Student: An arginine on a loop of our target, a BRCT domain-containing protein from Candidatus Zambryskibacteria, pairs with an aspartate of the starting antibody Fv.

The target is: MARSIIDWFADKENKKLFARLLKQIHILPVQSRASDRGALMGKSFVLTGTLEGMSREEAKEKIRELGGKVHESVSKNTDYVIYGRDPGEKFDKAKKLEVRILNEKEFSNMLG

The starting Fv is: VH: EVQLVESGGGLVQPGGSLRLSCATSGYTGRYIIMHWMRQAPGKGLEWVAGIDPAINSISYADSVKGRFTISVDKSKNTLYLQMNSLRAEDTAVYYCARGATRGTRSLSGVFSVWGQGTLVTVSS VL: DIQMTQSPSSLSASVGDRVTITCRASQDISNLLNWYQQKPGKAPKLLIYYTDRLQSGVPSRFSGSGSGTDYTLTISSLQPEDFATYYCQQEYEDPLTFGAGTKVEIK

Structure prediction before any mutation:
């Protein structure tokens, strides 16, 4: 294990790749689209029902890429419930707690 | 008490332009989801456009898309509807409305507060 | 677009009558259905949201029910001040759409 790691870093091409990665880390956090990636920072989401234009997993990935968190249950602290076709108990709970509900078009507009 | 006051209606020729304003005391509030509806004389209600800055959402009815622009000026607490290429079928009373607010939440598409309306007449 | 079909288009009833207005959506709208009252010369007023939730200040004689595509507004005992036109509205998807309205006339 330790020898394989040492061998990896001894490789000239791997050192070069690692150096480029370190430079990207310092550059990307400063210049990258951090504002875009953080657009949903501090926001919590629950998904329910079937989306037409993307899978539930695609939706989760897009939310996380923008700094949002996805939960499996609705609470008073949930910021948004995204609903698709045939939404179930999570949708009913969102309405009961008056948590903001977004349809797929509104969600897509939010993602930009 | 939240109040909405529309202005800017009037008589305009077909192909003309008009800008409606909706002054709101509640625009400085936490939830600012605003809509325009219209009602042709003797007819039912029609949704025209909506804006929700919190989720970067602007949407239009197909009948006005490309001709009308909804916008908000936060410094003046004012919602606008810019209407271009006006047609006779755009003749209506135009209402602004605000999405419902319950406690700390804004409910989209639930029109709890309406202005009194402003008449737009598109006629030769 | 989701079409909302209200019936009847108008009705006449006596004070004290039970009045029922129906609204049918062209597709399942998952109970995202609101009701408004509009009196002549006035802006609409929200009565009920989310199918059956009574707006603050609305008399308890108003109630809503339904699911899927079929929704109902009921006035349990019609009062003289209930003369108005009633509209349903779906908020399931854009464009937001209203029914054509039901005019309630007091005999």
């Amino acid at each position: 294990m330790a020898r394989s790691i040492i061998d990896w870093f001894a490789d000239k091409e791997n050192k070069k790749l690692f150096a480029r990665l370190l430079k990207q880390i310092h550059i990307l956090p400063v210049q990258s689209r951090a504002s875009d990636r953080g657009a949903l920072m501090g926001k919590s989401f629950v998904l329910t029902g079937t989306l037409e234009g993307m899978s539930r997993e695609e939706a989760k990935e897009k939310i996380r890429e923008l700094g949002g968190k996805v939960h499996e249950s609705v609470s008073k602290n949930t910021d948004y419930v995204i609903y698709g076709r045939d939404p179930g108990e999570k949708f009913d709970k969102a309405k009961k707690l008056e948590v903001r509900i977004l349809n797929e078009k509104e969600f897509s507009n939010m993602l930009g | 008490e939240v109040q909405l006051v529309e202005s800017g209606g009037g008589l305009v020729q077909p192909g003309g332009s008009l800008r409606l304003s909706c002054a709101t005391s509640g625009y400085t509030g936490r939830y600012i989801i605003m809509h325009w509806m219209r009602q042709a004389p003797g007819k039912g209600l029609e949704w025209v456009a909506g804006i929700d800055p919190a989720i970067n959402s602007i949407s239009y009815a197909d009948s006005v898309k490309g001709r009308f622009t909804i916008s908000v000026d936060k410094s003046k607490n004012t919602l606008y509807l810019q209407m271009n290429s006006l047609r006779a079928e755009d003749t209506a009373v135009y209402y602004c409305a605000r999405g419902a607010t319950r406690g700390t939440r804004s409910l989209s598409g639930v029109f709890s507060v309406w202005g009194q309306g402003t008449l737009v007449t598109v006629s030769s | 677009d989701i079409q909302m079909t209200q019936s009847p288009s108008s009705l006449s009833a006596s004070v004290g009558d039970r009045v029922t207005i129906t609204c049918r959506a062209s597709q399942d709208i998952s109970n995202l259905l609101n009701w408004y009252q509009q009196k002549p010369g006035k802006a609409p007023k929200l009565l009920i949201y989310y199918t059956d939730r009574l707006q603050s200040g609305v008399p308890s004689r108003f109630s809503g029910s339904g699911s899927g595509t079929d929704y109902t507004l009921t006035i349990s005992s019609l009062q003289p001040e209930d003369f108005a036109t009633y509209y349903c509205q779906q908020e399931y998807e854009d464009p937001l759409t209203f029914g054509a309205g039901t005019k309630v006339e007091i005999k």

Tutor: That is target Arg100, meeting heavy-chain Asp52, with each chain numbered sequentially. The structures and binding effects we discuss are plausible, but all are predicted rather than measured.

Student: Heavy-chain Arg105 in CDR-H3 hydrogen-bonds to the backbone of target Lys76 and Thr78 and rests against Val99. What does R105M do?

Tutor: The modelled interface deteriorates sharply, and no reliable binding arrangement emerges. Methionine cannot donate those hydrogen bonds, which probably help position the loop. The starting design remains the parent.

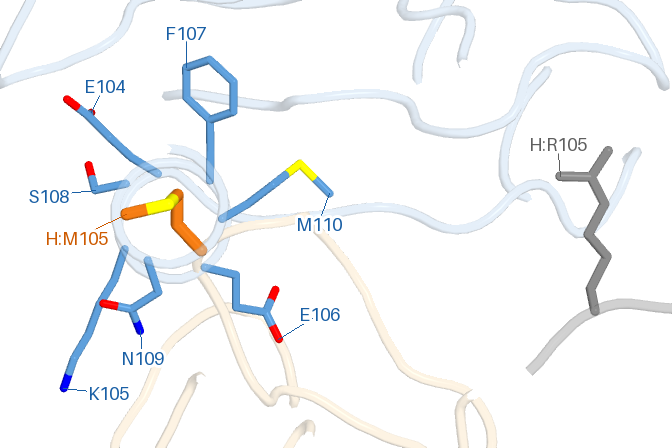
Heavy-chain R105M is overlaid on the parent's pose, with the old side chain gray, the new one orange and target Glu104 through Met110 blue. Throughout, dashed lines are the polar contacts of just the one model drawn; the text follows the consensus of the predictions, so the two can differ.

Student: What about heavy-chain G109R + light-chain S30N? The CDR-H3 glycine has no lasting contact, while the CDR-L1 serine touches target Phe91 and bonds to Lys95 through its own backbone.

Tutor: The modelled interface improves, making this the parent. Heavy-chain Arg109 forms a salt bridge with target Glu106, and light-chain Asn30 keeps serine's contacts while reaching target Pro87. Charge pairing, extra packing or both could be responsible.

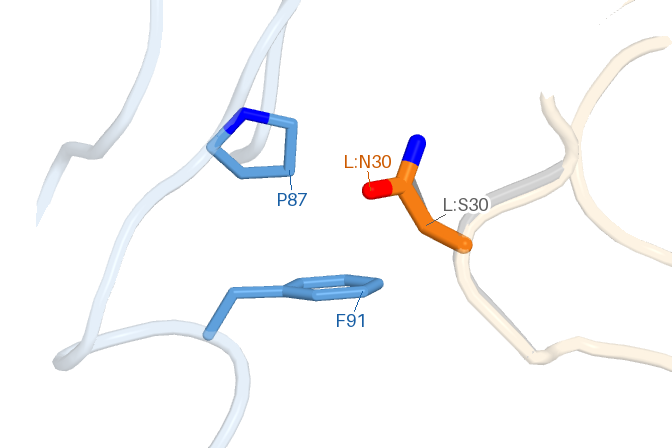
Light-chain S30N appears beside target Pro87 and Phe91, with the old binder overlaid on the new pose.

Student: Heavy-chain Ser57 in CDR-H2 hydrogen-bonds to target Asn109. How does S57F fare?

Tutor: The modelled interface is essentially unchanged, so the parent stays. The ring lies against target Lys105, Glu106 and Asn109, perhaps just compensating for the lost hydrogen bonding.

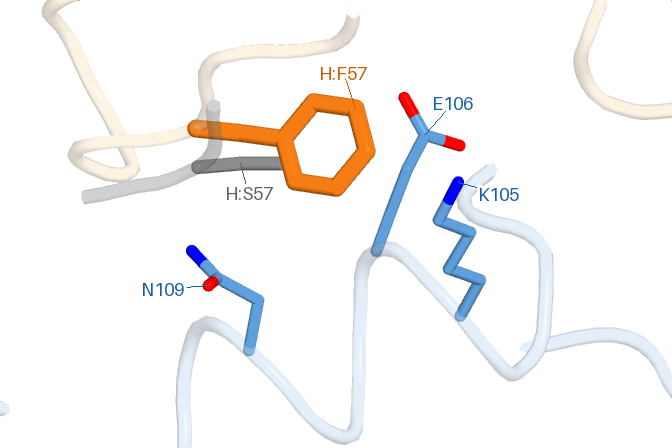
Heavy-chain S57F is shown with target Lys105, Glu106 and Asn109.

Student: Consider heavy-chain A54W + R102W + L107Q with light-chain R53Y. On the heavy chain, Ala54 grazes target Tyr80, while Arg102 brushes target Glu98 and Leu107 presses against it. Light-chain Arg53 pairs with that glutamate and bonds to the target's Lys95 backbone.

Tutor: Here the modelled interface deteriorates severely, and the candidate is dropped without a dependable pose. Bulky tryptophans or disruption around target Glu98 might explain it, but no edit can be singled out.

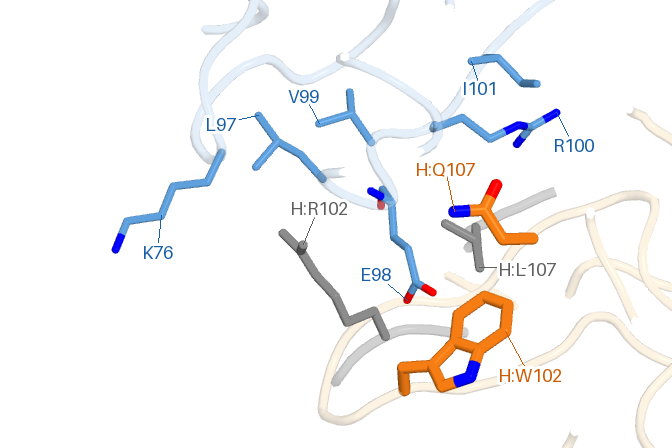
Heavy-chain L107Q + R102W is overlaid on the parent's pose, with target Lys76 and Leu97 through Ile101.

Student: And heavy-chain I55Y + light-chain Y92S? The isoleucine nestles against target Tyr80, Leu102 and Met110. The tyrosine lies on target Tyr83 and hydrogen-bonds with it and Gly84.

Tutor: The modelled interface deteriorates greatly, so we keep the parent. The pose shifts, heavy-chain Tyr55 retains only target Met110, and light-chain Ser92 makes a backbone hydrogen bond to target Asn103. Lost hydrophobic packing at either position is a likely cause.

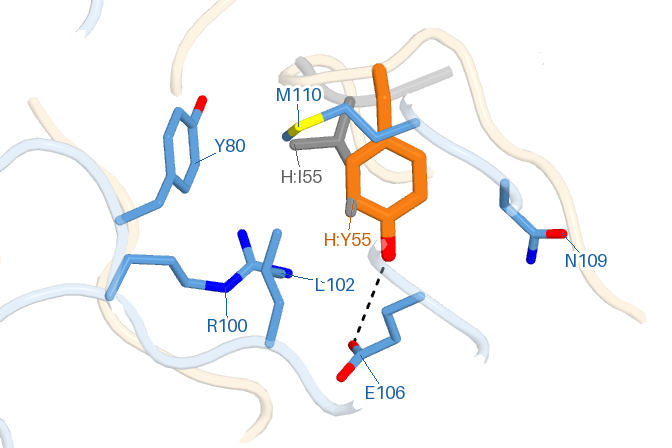
Heavy-chain I55Y is shown with target residues including Tyr80, Leu102 and Met110.

Student: Heavy-chain Asp52 and Arg109 form salt bridges with target Arg100 and Glu106, respectively. What happens with D52G + R109I?

Tutor: The modelled interface deteriorates drastically, and neither edit is kept. The Fv cannot be placed with confidence, plausibly because neutral replacements leave those target charges without their partners.

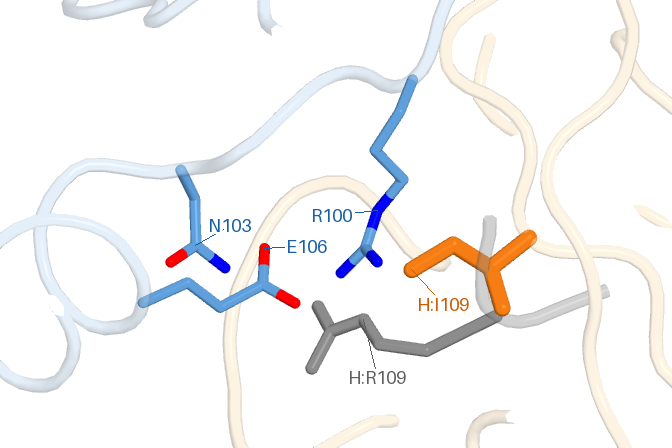
Heavy-chain R109I is overlaid on the parent's pose near target Arg100, Asn103 and Glu106.

Student: Next comes heavy-chain P53L + A54D + S57F + T104K. Pro53 and Thr104 lack stable contacts, Ala54 skims target Tyr80, and Ser57 bonds to target Asn109.

Tutor: This candidate becomes the parent, as the modelled interface improves. Heavy-chain Asp54 bonds to target Tyr80 and pairs with Arg100. Heavy-chain Lys104 reaches the target's Asn77 backbone and forms a salt bridge with Asp79. The phenylalanine packs as before, and the leucine finds no steady partner. Complementary charges probably help, though the contributions cannot be separated.

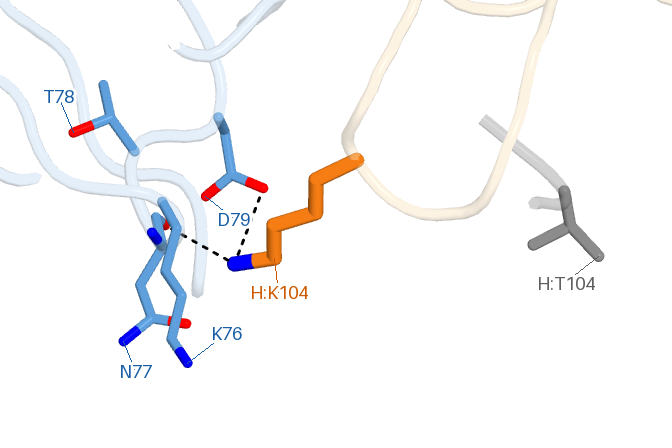
Heavy-chain T104K appears with target Lys76 through Asp79, with the old binder overlaid on the new pose.

Student: Light-chain Arg53 in CDR-L2 now touches target Lys96, besides Glu98 and the Lys95 backbone. What does reversing its charge with R53D do?

Tutor: The modelled interface deteriorates, and arginine stays. The aspartate pairs with target Lys95 but gives up the old contacts, and heavy-chain Lys104 disengages. Heavy-chain Arg102 picks up target Glu98, apparently without making up the difference.

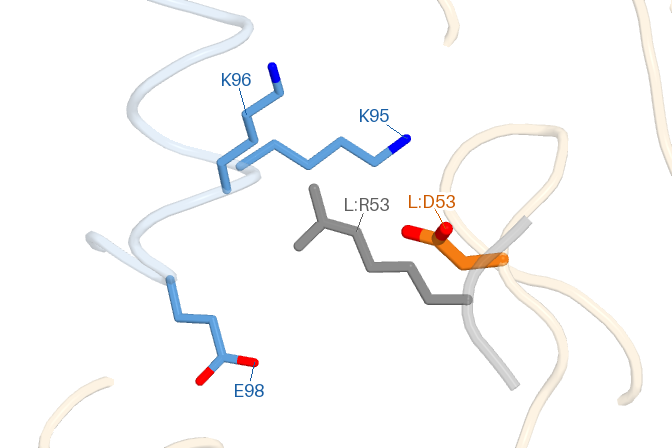
Light-chain R53D is shown with target Lys95, Lys96 and Glu98.

Student: Heavy-chain Arg109 currently bonds to target Tyr83 and pairs with Glu106. How about R109L alone?

Tutor: With leucine, the modelled interface deteriorates, so the parent stands. The new side chain only grazes target Glu106, the pose moves, and heavy-chain Lys104 loses its partners. This suggests the position needs arginine's charge and hydrogen bonding more than hydrophobic bulk.

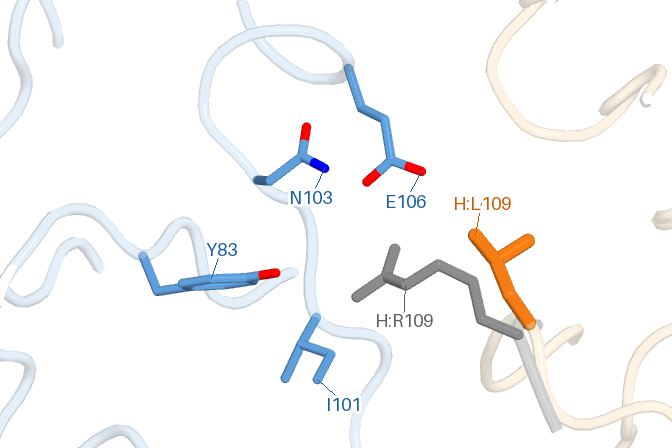
Heavy-chain R109L appears among target Tyr83, Ile101, Asn103 and Glu106.

Student: Heavy-chain F57S + K104T restores the starting residues there. The phenylalanine covers target Lys105, Glu106 and Asn109, and the lysine engages target Asn77 and Asp79. What follows?

Tutor: The modelled interface deteriorates, and the reversal is discarded. Serine regains its bond to target Asn109, while threonine holds nothing steadily. Since S57F alone makes little difference in an earlier parent, losing the lysine may matter more, but this pair cannot establish that.

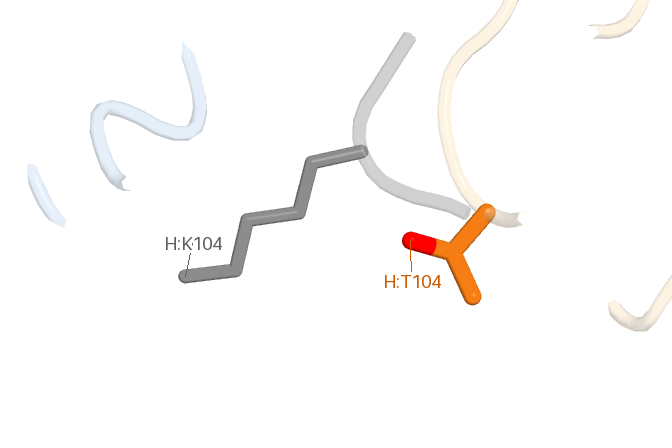
Heavy-chain K104T is shown with the old binder overlaid on the new pose and no target residue close enough to draw.

Student: Light-chain Asp94 in CDR-L3 hardly reaches target Asn103. What comes of D94E?

Tutor: The modelled interface improves, giving a new parent. Glutamate hydrogen-bonds to target Asn103, bonds through its backbone to Lys105, and lies against Glu106 despite their like charges. Elsewhere, heavy-chain Ser108 bonds to target Arg100, and heavy-chain Arg109 to the target's Ile101 backbone. The extra methylene probably supplies useful reach.

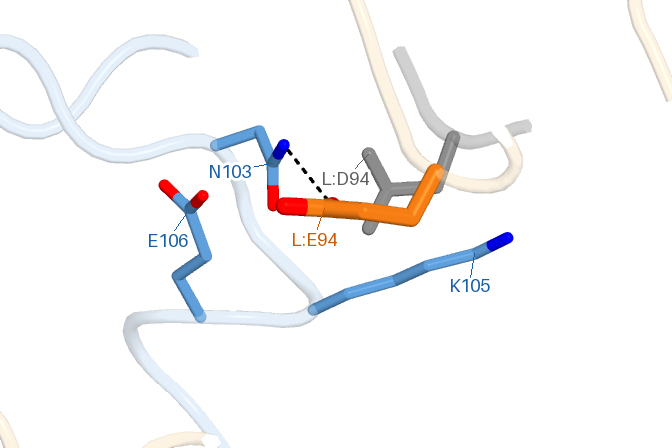
Light-chain D94E is shown with target Asn103, Lys105 and Glu106.

Student: Heavy-chain Ser106 lightly brushes target Glu98, Val99 and Arg100. What does S106W change?

Tutor: The modelled interface holds about level, and serine is retained. Tryptophan merely skims target Arg100, so its ring seems to find little to cover, although neighbouring heavy-chain Arg105 regains target Lys76 and Val99.

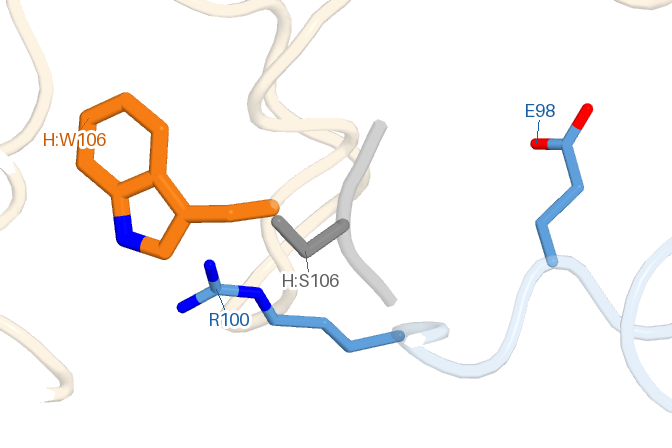
Heavy-chain S106W appears beside target Glu98 and Arg100.

Student: Take heavy-chain D54E with light-chain L32I + Y49D + P95I. The aspartate engages target Tyr80 and Arg100, and the leucine touches target Tyr83, Phe91 and Ile101. The framework tyrosine bonds to and rests on target Glu98, while the proline grazes target Lys105.

Tutor: Together they make the modelled interface deteriorate steeply, so none carries forward. Heavy-chain Glu54 keeps aspartate's partners. Light-chain Ile32 trades target Tyr83 and Ile101 for Lys95, while light-chain Asp49 and Ile95 have no lasting contacts. The light-chain losses look the likelier cause, though nothing isolates them.

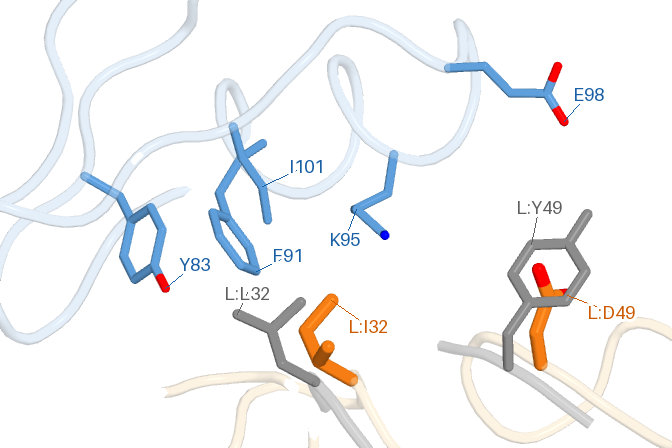
Light-chain L32I + Y49D is shown with target Tyr83, Phe91, Lys95, Glu98 and Ile101.

Student: What about heavy-chain F57I, replacing the ring that spans target Lys105, Glu106 and Asn109?

Tutor: The modelled interface deteriorates sharply, leaving the parent in place. Isoleucine misses target Lys105, heavy-chain Asn56 loses its backbone bond to target Asn109, and some contacts with target Ile101 vanish. Because serine is tolerated here earlier, reduced packing alone is a poor explanation. Isoleucine's branching near the backbone may disturb the loop.

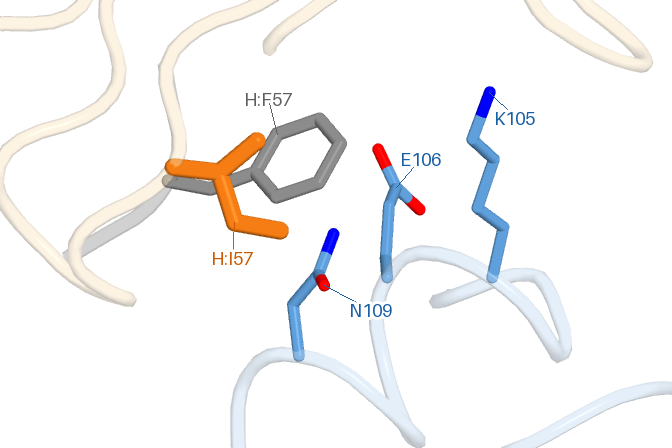
Heavy-chain F57I appears with target Lys105, Glu106 and Asn109.

Student: Which design comes out best overall?

Tutor: The one carrying heavy-chain P53L + A54D + S57F + T104K + G109R and light-chain S30N + D94E. Its interface is confidently modelled and greatly improved over the start.

Its sequence is: VH: EVQLVESGGGLVQPGGSLRLSCATSGYTGRYIIMHWMRQAPGKGLEWVAGIDLDINFISYADSVKGRFTISVDKSKNTLYLQMNSLRAEDTAVYYCARGATRGKRSLSRVFSVWGQGTLVTVSS VL: DIQMTQSPSSLSASVGDRVTITCRASQDINNLLNWYQQKPGKAPKLLIYYTDRLQSGVPSRFSGSGSGTDYTLTISSLQPEDFATYYCQQEYEEPLTFGAGTKVEIK

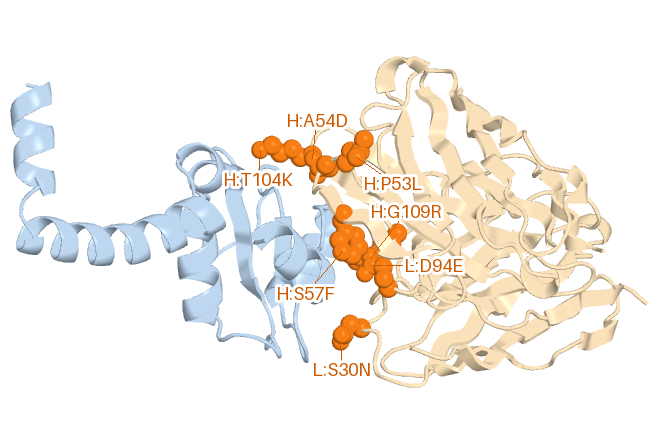
The final complex shows the target in pale blue and the binder in pale orange, with side chains that differ from the start as orange spheres.

Student: So what does this target want from a binder?

Tutor: The predictions favor matched charges around hydrophobic packing. That means acidic heavy-chain residues 52 and 54 facing target Arg100, heavy-chain Arg109 facing target Glu106, and light-chain Arg53 facing target Glu98. They also favor hydrogen-bonding arginine at heavy-chain 105 and glutamate's reach at light-chain 94. Heavy-chain Lys104 is less certain, as its contacts do not persist in the final model.

For packing, they favor heavy-chain Ile55 against target Tyr80, Leu102 and Met110, light-chain Leu32 and Tyr92 around target Tyr83, and light-chain Tyr49 on target Glu98, although that evidence comes from combined edits. They weigh against isoleucine in place of heavy-chain Phe57, hydrophobic replacements for the hydrogen-bonding arginines, and charge reversal at light-chain 53, while extra bulk at heavy-chain 106 offers no predicted gain.